# A helical minibinder against an EF-hand domain

Target, EF-hand calcium binding domain 2 from Percomorphaceae: MAENTSTAVSDVHKKIKAAFEAFDYQSNSTVDVREIGTIVYSLGCFPSRTELHDFLTEVGEDHTGCVHLDRFLPAMTEVLMENRFPPVSEVTLLQAFEVLDKEKKGYLESEELTKYLTQEASNKIKQKNNK

Starting binder, 90 residues: SAREELERLIERQEERMDRAVDRLERLGGGPRRANARELYREFRRILRERGIYERFLEIVDEYEDDPEVVEAVQENVVRIHGQFLNRLLQ

Co-folded model of the target and the binder:
């Protein structure tokens, strides 16, 4: 059966709009630019600081510091369809969240969860000399 | 100090998340969104019980003069809340 590209784009748009709307407190299709990082992460994308900055430059913000959905939606759709900012390992965090869902049994050891959540900082510490 | 900056970031991020999950619960549209506030409260409780924020604060205290380490920890505060939202949106 042939894949329906229009349905795939519609599903992606729905996800993007839902994430954006969570922070659109004025219900006017804008969000504060400071929320964009959280929105992007909530869509399963993990750009570096430089990549996020470049993305924000592409999307642009208005004179009040807000990002408009009309600019965000097409840019974010391209990111998701091209898998531009692939996710970090979701397995560890998913196991932690399964406690909240109660649909799957299995607790991640506290040490493993902590290791994942601090891994970026730990890697930089290991690269630099300790005092 | 890097510790005080991280404490403010955590507080601001939690305030933003409280508003966002309240809004997601009202908007609906997914199986987890009907209980978004309760799920977020449990997520926060788990983070505190497992000492995740305490561990982050210890790291920035120890490495306050290393901006790459401090930034990595700050990024992880935002990232874990984004991943929580990702699950709500599914």
């Amino acid at each position: 059966m042939a894949e329906n590209t229009s349905t795939a784009v519609s599903d992606v748009h729905k996800k993007i709009k839902a994430a954006f709307e969570a922070f659109d407190y004025q219900s006017n299709s804008t969000v504060d630019v400071r929320e964009i990082g959280t929105i992007v992460y909530s869509l399963g994308c993990f750009p570096s600081r430089t990549e996020l900055h470049d993305f924000l430059t592409e999307v642009g913000e208005d004179h009040t510091g807000c990002v408009h959905l009309d600019r965000f939606l097409p840019a974010m759709t391209e990111v998701l369809m091209e898998n531009r900012f692939p996710p970090v390992s979701e397995v560890t965090l998913l196991q932690a969240f399964e406690v909240l869902d109660k649909e799957k049994k299995g607790y991640l050891e506290s040490e493993e969860l902590t290791k994942y959540l601090t891994q970026e900082a730990s890697n930089k510490i290991k690269q630099k000399n300790n005092k | 100090s890097a510790r005080e900056e991280l404490e403010r970031l955590i507080e601001r991020q939690e305030e933003r998340m409280d508003r966002a999950v309240d809004r997601l619960e009202r908007l609906g549209g997914g199986p987890r969104r009907a209980n978004a506030r309760e799920l977020y409260r449990e997520f926060r409780r788990i983070l505190r019980e497992r000492g995740i924020y305490e561990r982050f604060l210890e790291i920035v205290d120890e490495y306050e003069d290393d901006p790459e380490v401090v930034e990595a920890v700050q990024e992880n505060v935002v990232r874990i809340h984004g991943q929580f939202l990702n699950r709500l949106l599914q």

Binder helix 1 lay against target Ala22, Phe23, Tyr25 and Glu35. Helix 4 crossed target Tyr41, Ser42, Phe46 and Arg49, while helix 3 reached target Leu117. All structures and binding effects described here were computed, not measured. Each trial edited the best design so far and was compared with it.

## The end of helix 4

Trial 1 made L89M, replacing a leucine that rested on target Ala18 and Ala19. Predicted affinity was essentially unchanged, so leucine stayed. Methionine touched only target Ala19 in a shifted pose, and its flexibility apparently offered no advantage.

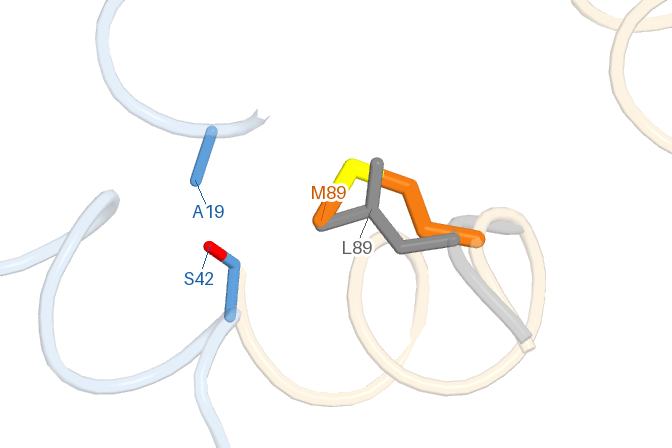
L89M near target Ala19 and Ser42, with the old side chain gray, the new one orange and target residues blue. In every panel, a dashed line is a polar contact in that particular model; the text goes by what most predictions agree on, which may be fewer bonds.

## Helix 2 and its surroundings

Trial 2 introduced L39R at a position without steady target contact. Predicted affinity increased, and the edit was kept. Arginine made no steady contact either, leaving the gain unexplained.

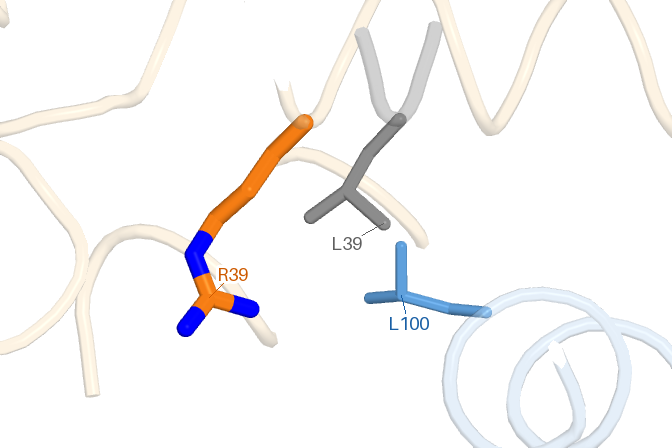
L39R with target Leu100.

Trial 3 combined R12D+R50S+N76Q. Binder Arg12 had no steady partner, Arg50 touched target Gly106, and Asn76 touched target Leu117. The set was computed to be unfavorable and was dropped. Ser50 formed a backbone hydrogen bond to target Ser110, while Gln76 only grazed the target. The pose moved, and no single edit could be blamed.

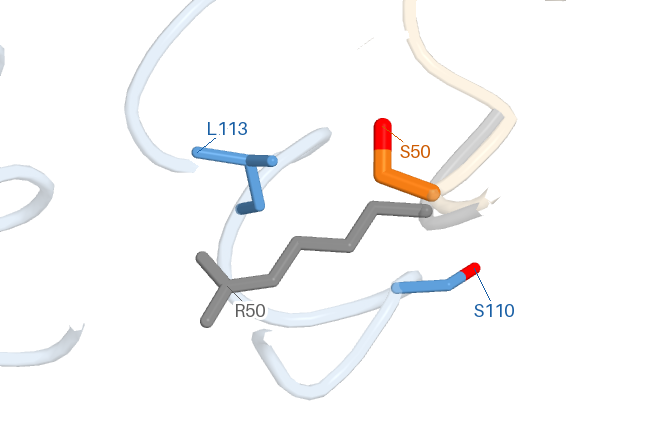
R50S near target Ser110 and Leu113.

In trial 4, I46E replaced an isoleucine with no lasting target contact. Predicted affinity held level, and the edit was left behind. Glutamate also found no partner, which probably explained the indifference.

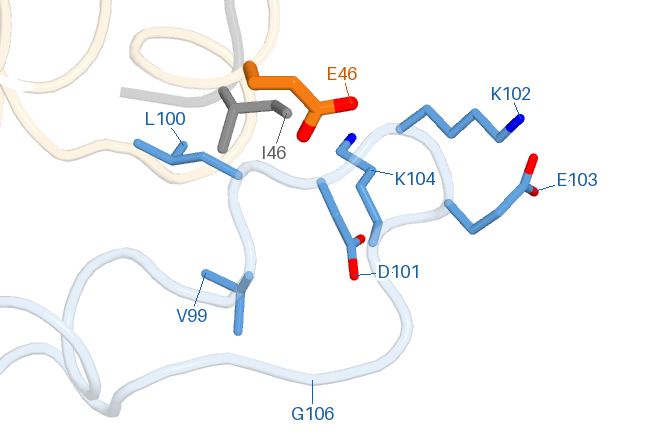
I46E beside target residues from Val99 to Gly106.

## Nonpolar contacts of helices 1 and 3

Trial 5 made L24R+I59Q+D66E. Binder Leu24 had touched target Ala22 and Ile59 target Leu117, while Asp66 had no steady contact. Predicted affinity decreased sharply, and the set was discarded. The binder could not be placed reliably, perhaps because polar side chains now faced two nonpolar patches.

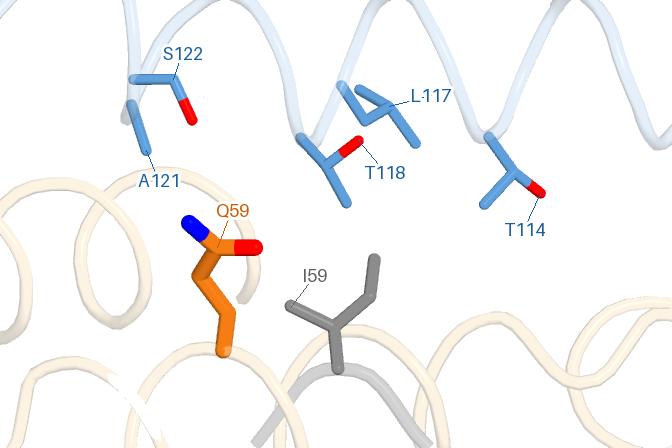
I59Q near target Thr114, Leu117 and Ala121.

Trial 6 tested A20I+R50D+P67W. Binder Ala20 had sat against target Ala22 and Phe23, Arg50 against target Gly106, and Pro67 against nothing consistently. The combination was computed to be strongly unfavorable and was not kept. Ile20 retained only target Phe23, Asp50 made a backbone hydrogen bond to target Ser110, and Trp67 stayed unengaged. Helix 1 lost hydrogen bonds to target Tyr25 and Thr38, possibly because the bulkier isoleucine displaced it.

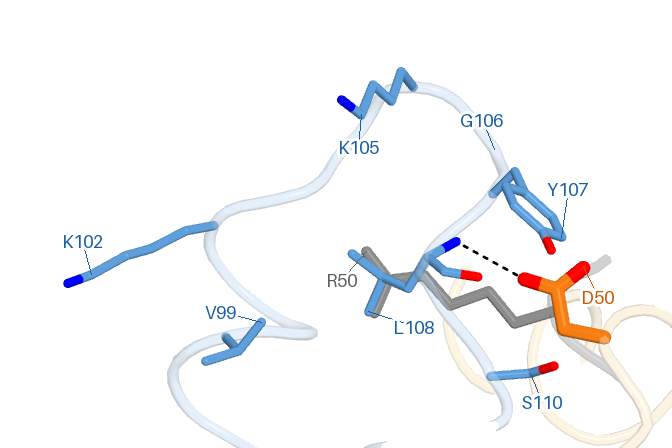
R50D near target Gly106, Tyr107 and Ser110.

## Helix 4 and the aromatic patch

Trial 7 brought in E75Q+R79M+Q83M. Binder Glu75 had formed a salt bridge with target Arg49, Arg79 had lain on target Tyr41 and Phe46, and Gln83 on target Phe46. Predicted affinity increased, and all three edits were carried forward. Gln75 hydrogen-bonded to target Tyr41 and the backbone of target Pro47. Met79 kept both aromatic neighbors, and Met83 additionally reached target Phe97. Flexible, nonpolar methionines plausibly suited these rings better, although the edits were not separated.

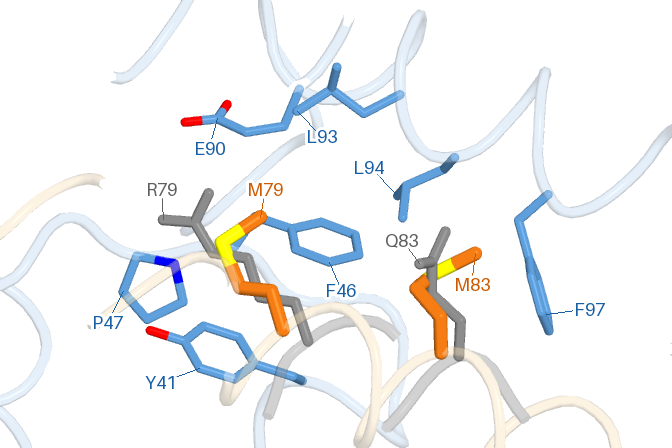
Q83M and R79M among target Tyr41, Phe46 and Phe97.

## Helices 2 and 3

Trial 8 made E62A at a helix 3 glutamate lacking steady contact. The edit was computed to be about neutral and was not adopted. The pose shifted, but alanine likewise had no partner, suggesting that this side chain mattered little.

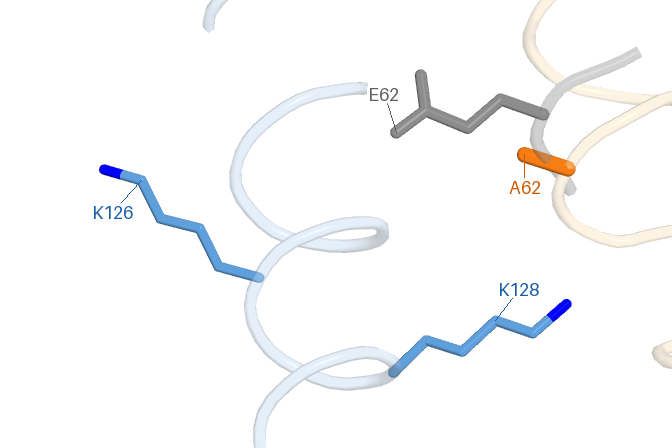
E62A with target Lys126 and Lys128.

Trial 9 combined F43A+R50H+I52F. Binder Phe43 had touched target Phe97, Arg50 had skimmed target Leu108 to Ser110, and Ile52 had met target Leu113. A large decrease in predicted affinity ruled the set out. Ala43 only brushed target Leu100, His50 met target Tyr107, and Phe52 settled on target Ala96 and Leu100. These contacts may not have repaid the loss of ring-to-ring packing.

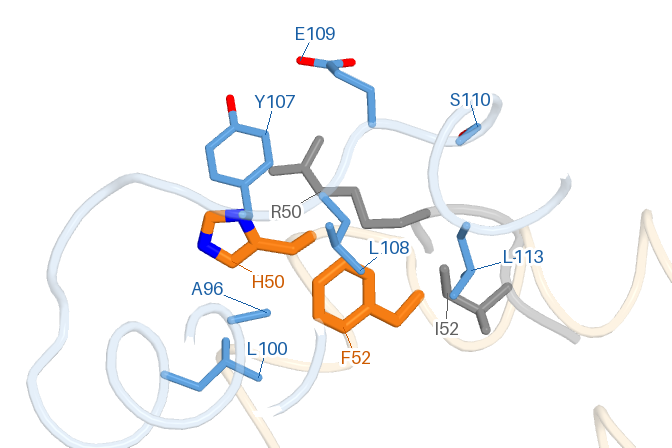
I52F and R50H near target Ala96, Leu100 and Tyr107.

## Along helix 4 and its neighbors

Trial 10 tried R50K+E68Y+M79T. Binder Arg50 had only its glancing contacts, Glu68 had no steady partner, and Met79 covered target Tyr41 and Phe46. Predicted affinity decreased greatly, and the edits were dropped. Lys50 met target Tyr107, Tyr68 gained target Ala121, Lys124 and Ile125, and Thr79 kept both rings. The contacts did not explain the loss, though threonine may have covered the rings less fully.

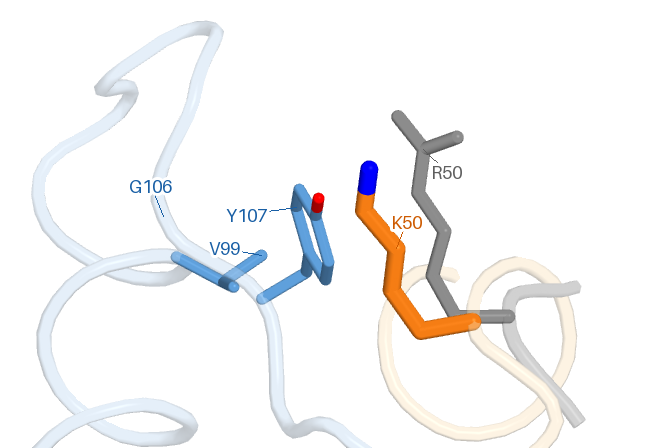
R50K near target Val99, Gly106 and Tyr107.

Trial 11 made F56P+E71L+L85T. Binder Phe56 had leaned on target Leu117, Glu71 had paired with target Arg49, and Leu85 had touched target Phe23 and Ser42. Computed to be highly unfavorable, the set was rejected. Pro56 still reached target Leu117, but Leu71 lost the salt bridge and Thr85 lost target Phe23. Either loss could have contributed, as could proline's tendency to break helices.

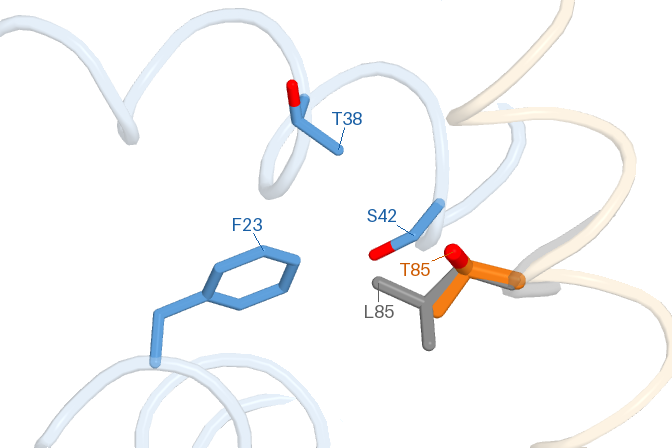
L85T near target Phe23, Thr38 and Ser42.

Trial 12 tested N76Q alone, where asparagine touched target Leu117. Predicted affinity scarcely moved, and asparagine remained. Glutamine made no steady contact, so the original one was probably dispensable.

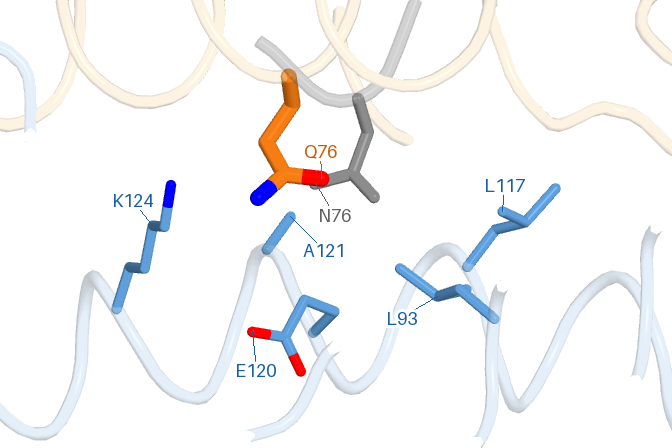
N76Q near target Leu117 and Glu120.

## Helix 1 along the target's Ala22 to Thr38 stretch

Trial 13 introduced R16K. Binder Arg16 had made a salt bridge with target Glu35 and a backbone hydrogen bond to target Tyr25. Predicted affinity decreased, so arginine stayed. Lysine preserved the same contacts, which therefore offered no explanation.

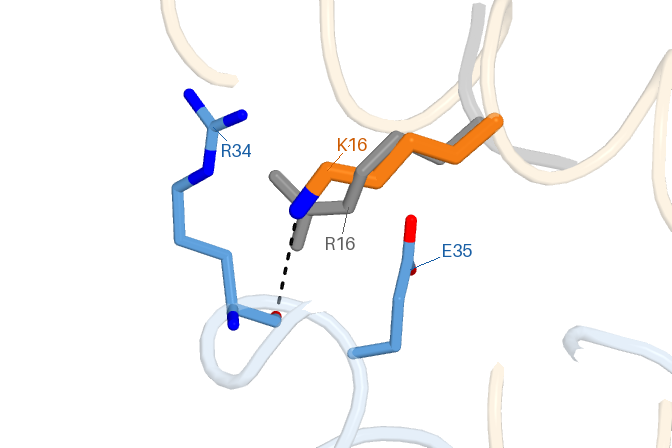
R16K beside target Arg34 and Glu35.

Trial 14 combined R16N+R23K+L47I. Binder Arg16 had held target Glu35 and Tyr25, and Arg23 had hydrogen-bonded to target Ser27 and the backbone of target Glu21 and Asp24. Leu47 had grazed target Leu108. Predicted affinity stayed about the same, and the set was not kept. Asn16 hydrogen-bonded to target Glu35, Lys23 preserved its predecessor's hydrogen bonds, and Ile47 had no steady contact. A salt bridge from position 16 thus seemed unnecessary in this combination.

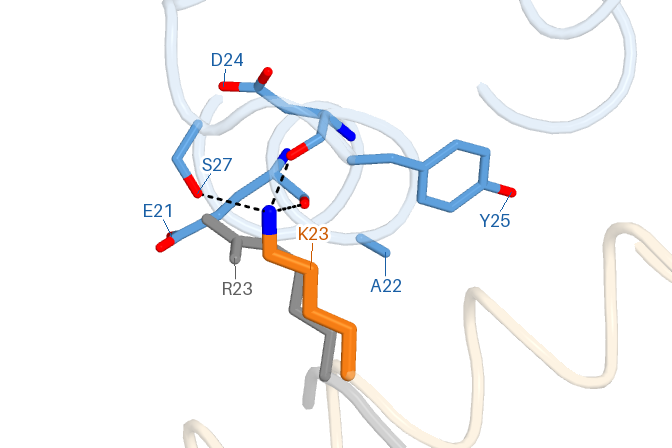
R23K near target Glu21, Asp24 and Ser27.

Trial 15 made A20M+L24K+R50Q. Binder Ala20 had contacted target Ala22, Phe23 and Tyr25, Leu24 had touched target Ala22, and Arg50 had brushed target Leu108 to Ser110. The edits were computed to be strongly unfavorable and were discarded. No dependable pose emerged. As in trials 6 and 5, bulk at position 20 or charge at 24 may have disturbed a close nonpolar fit.

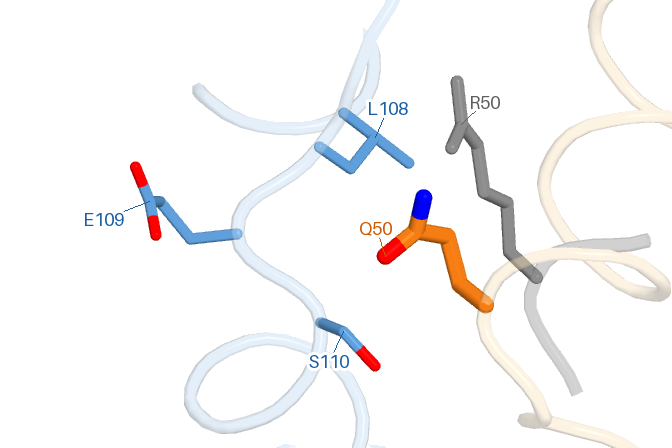
R50Q near target Leu108, Glu109 and Ser110.

Trial 16 tested R12S+Q13K+E62A. Binder Gln13 had hydrogen-bonded to target Thr38, whereas Arg12 and Glu62 lacked steady contacts. Predicted affinity increased, and the set was kept. Lys13 retained that bond and added a salt bridge to target Glu35, Ser12 grazed target Arg34, and binder Met17 reached target Phe23. Since E62A alone had been neutral, the new salt bridge or the removal of positive charge near target Arg34 was the likelier cause.

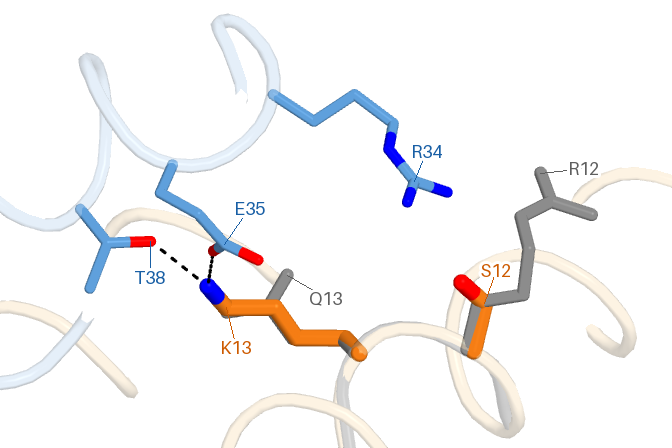
Q13K and R12S near target Arg34, Glu35 and Thr38.

## The whole interface

The best design overall carried R12S+Q13K+L39R+E62A+E75Q+R79M+Q83M. Its predicted affinity was far above that of the start, and its interface was modelled with confidence.

Final binder: SAREELERLIESKEERMDRAVDRLERLGGGPRRANARERYREFRRILRERGIYERFLEIVDAYEDDPEVVEAVQQNVVMIHGMFLNRLLQ

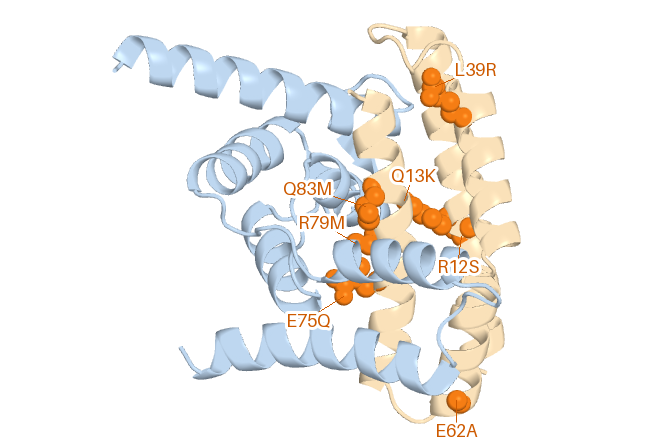
The final complex, with the target pale blue, the binder pale orange and side chains that differ from the start as orange spheres.

On helix 1, the predictions favored Lys13 and Arg16 facing target Glu35, a hydrogen-bond donor at position 23, and small Ala20 and nonpolar Leu24 against target Phe23 and Ala22. On helix 4, they favored Met79 and Met83 over the target's aromatic patch, Gln75 beside target Tyr41, Glu71 opposite target Arg49, and Leu85 on target Phe23. Nonpolar Ile52, Phe56 and Ile59 of helix 3 covered target Phe97, Leu117 and Leu113.

The predictions disfavored lysine at binder position 16. They also went against combinations containing bulk at 20, charge at 24, proline at 56, a polar residue at 59, or smaller side chains at 43, 79 or 85. Every set that replaced binder Arg50, which ultimately paired with target Asp101, lowered predicted affinity. Apart from R16K, these cautions rested on grouped edits, so they marked suspects rather than established causes.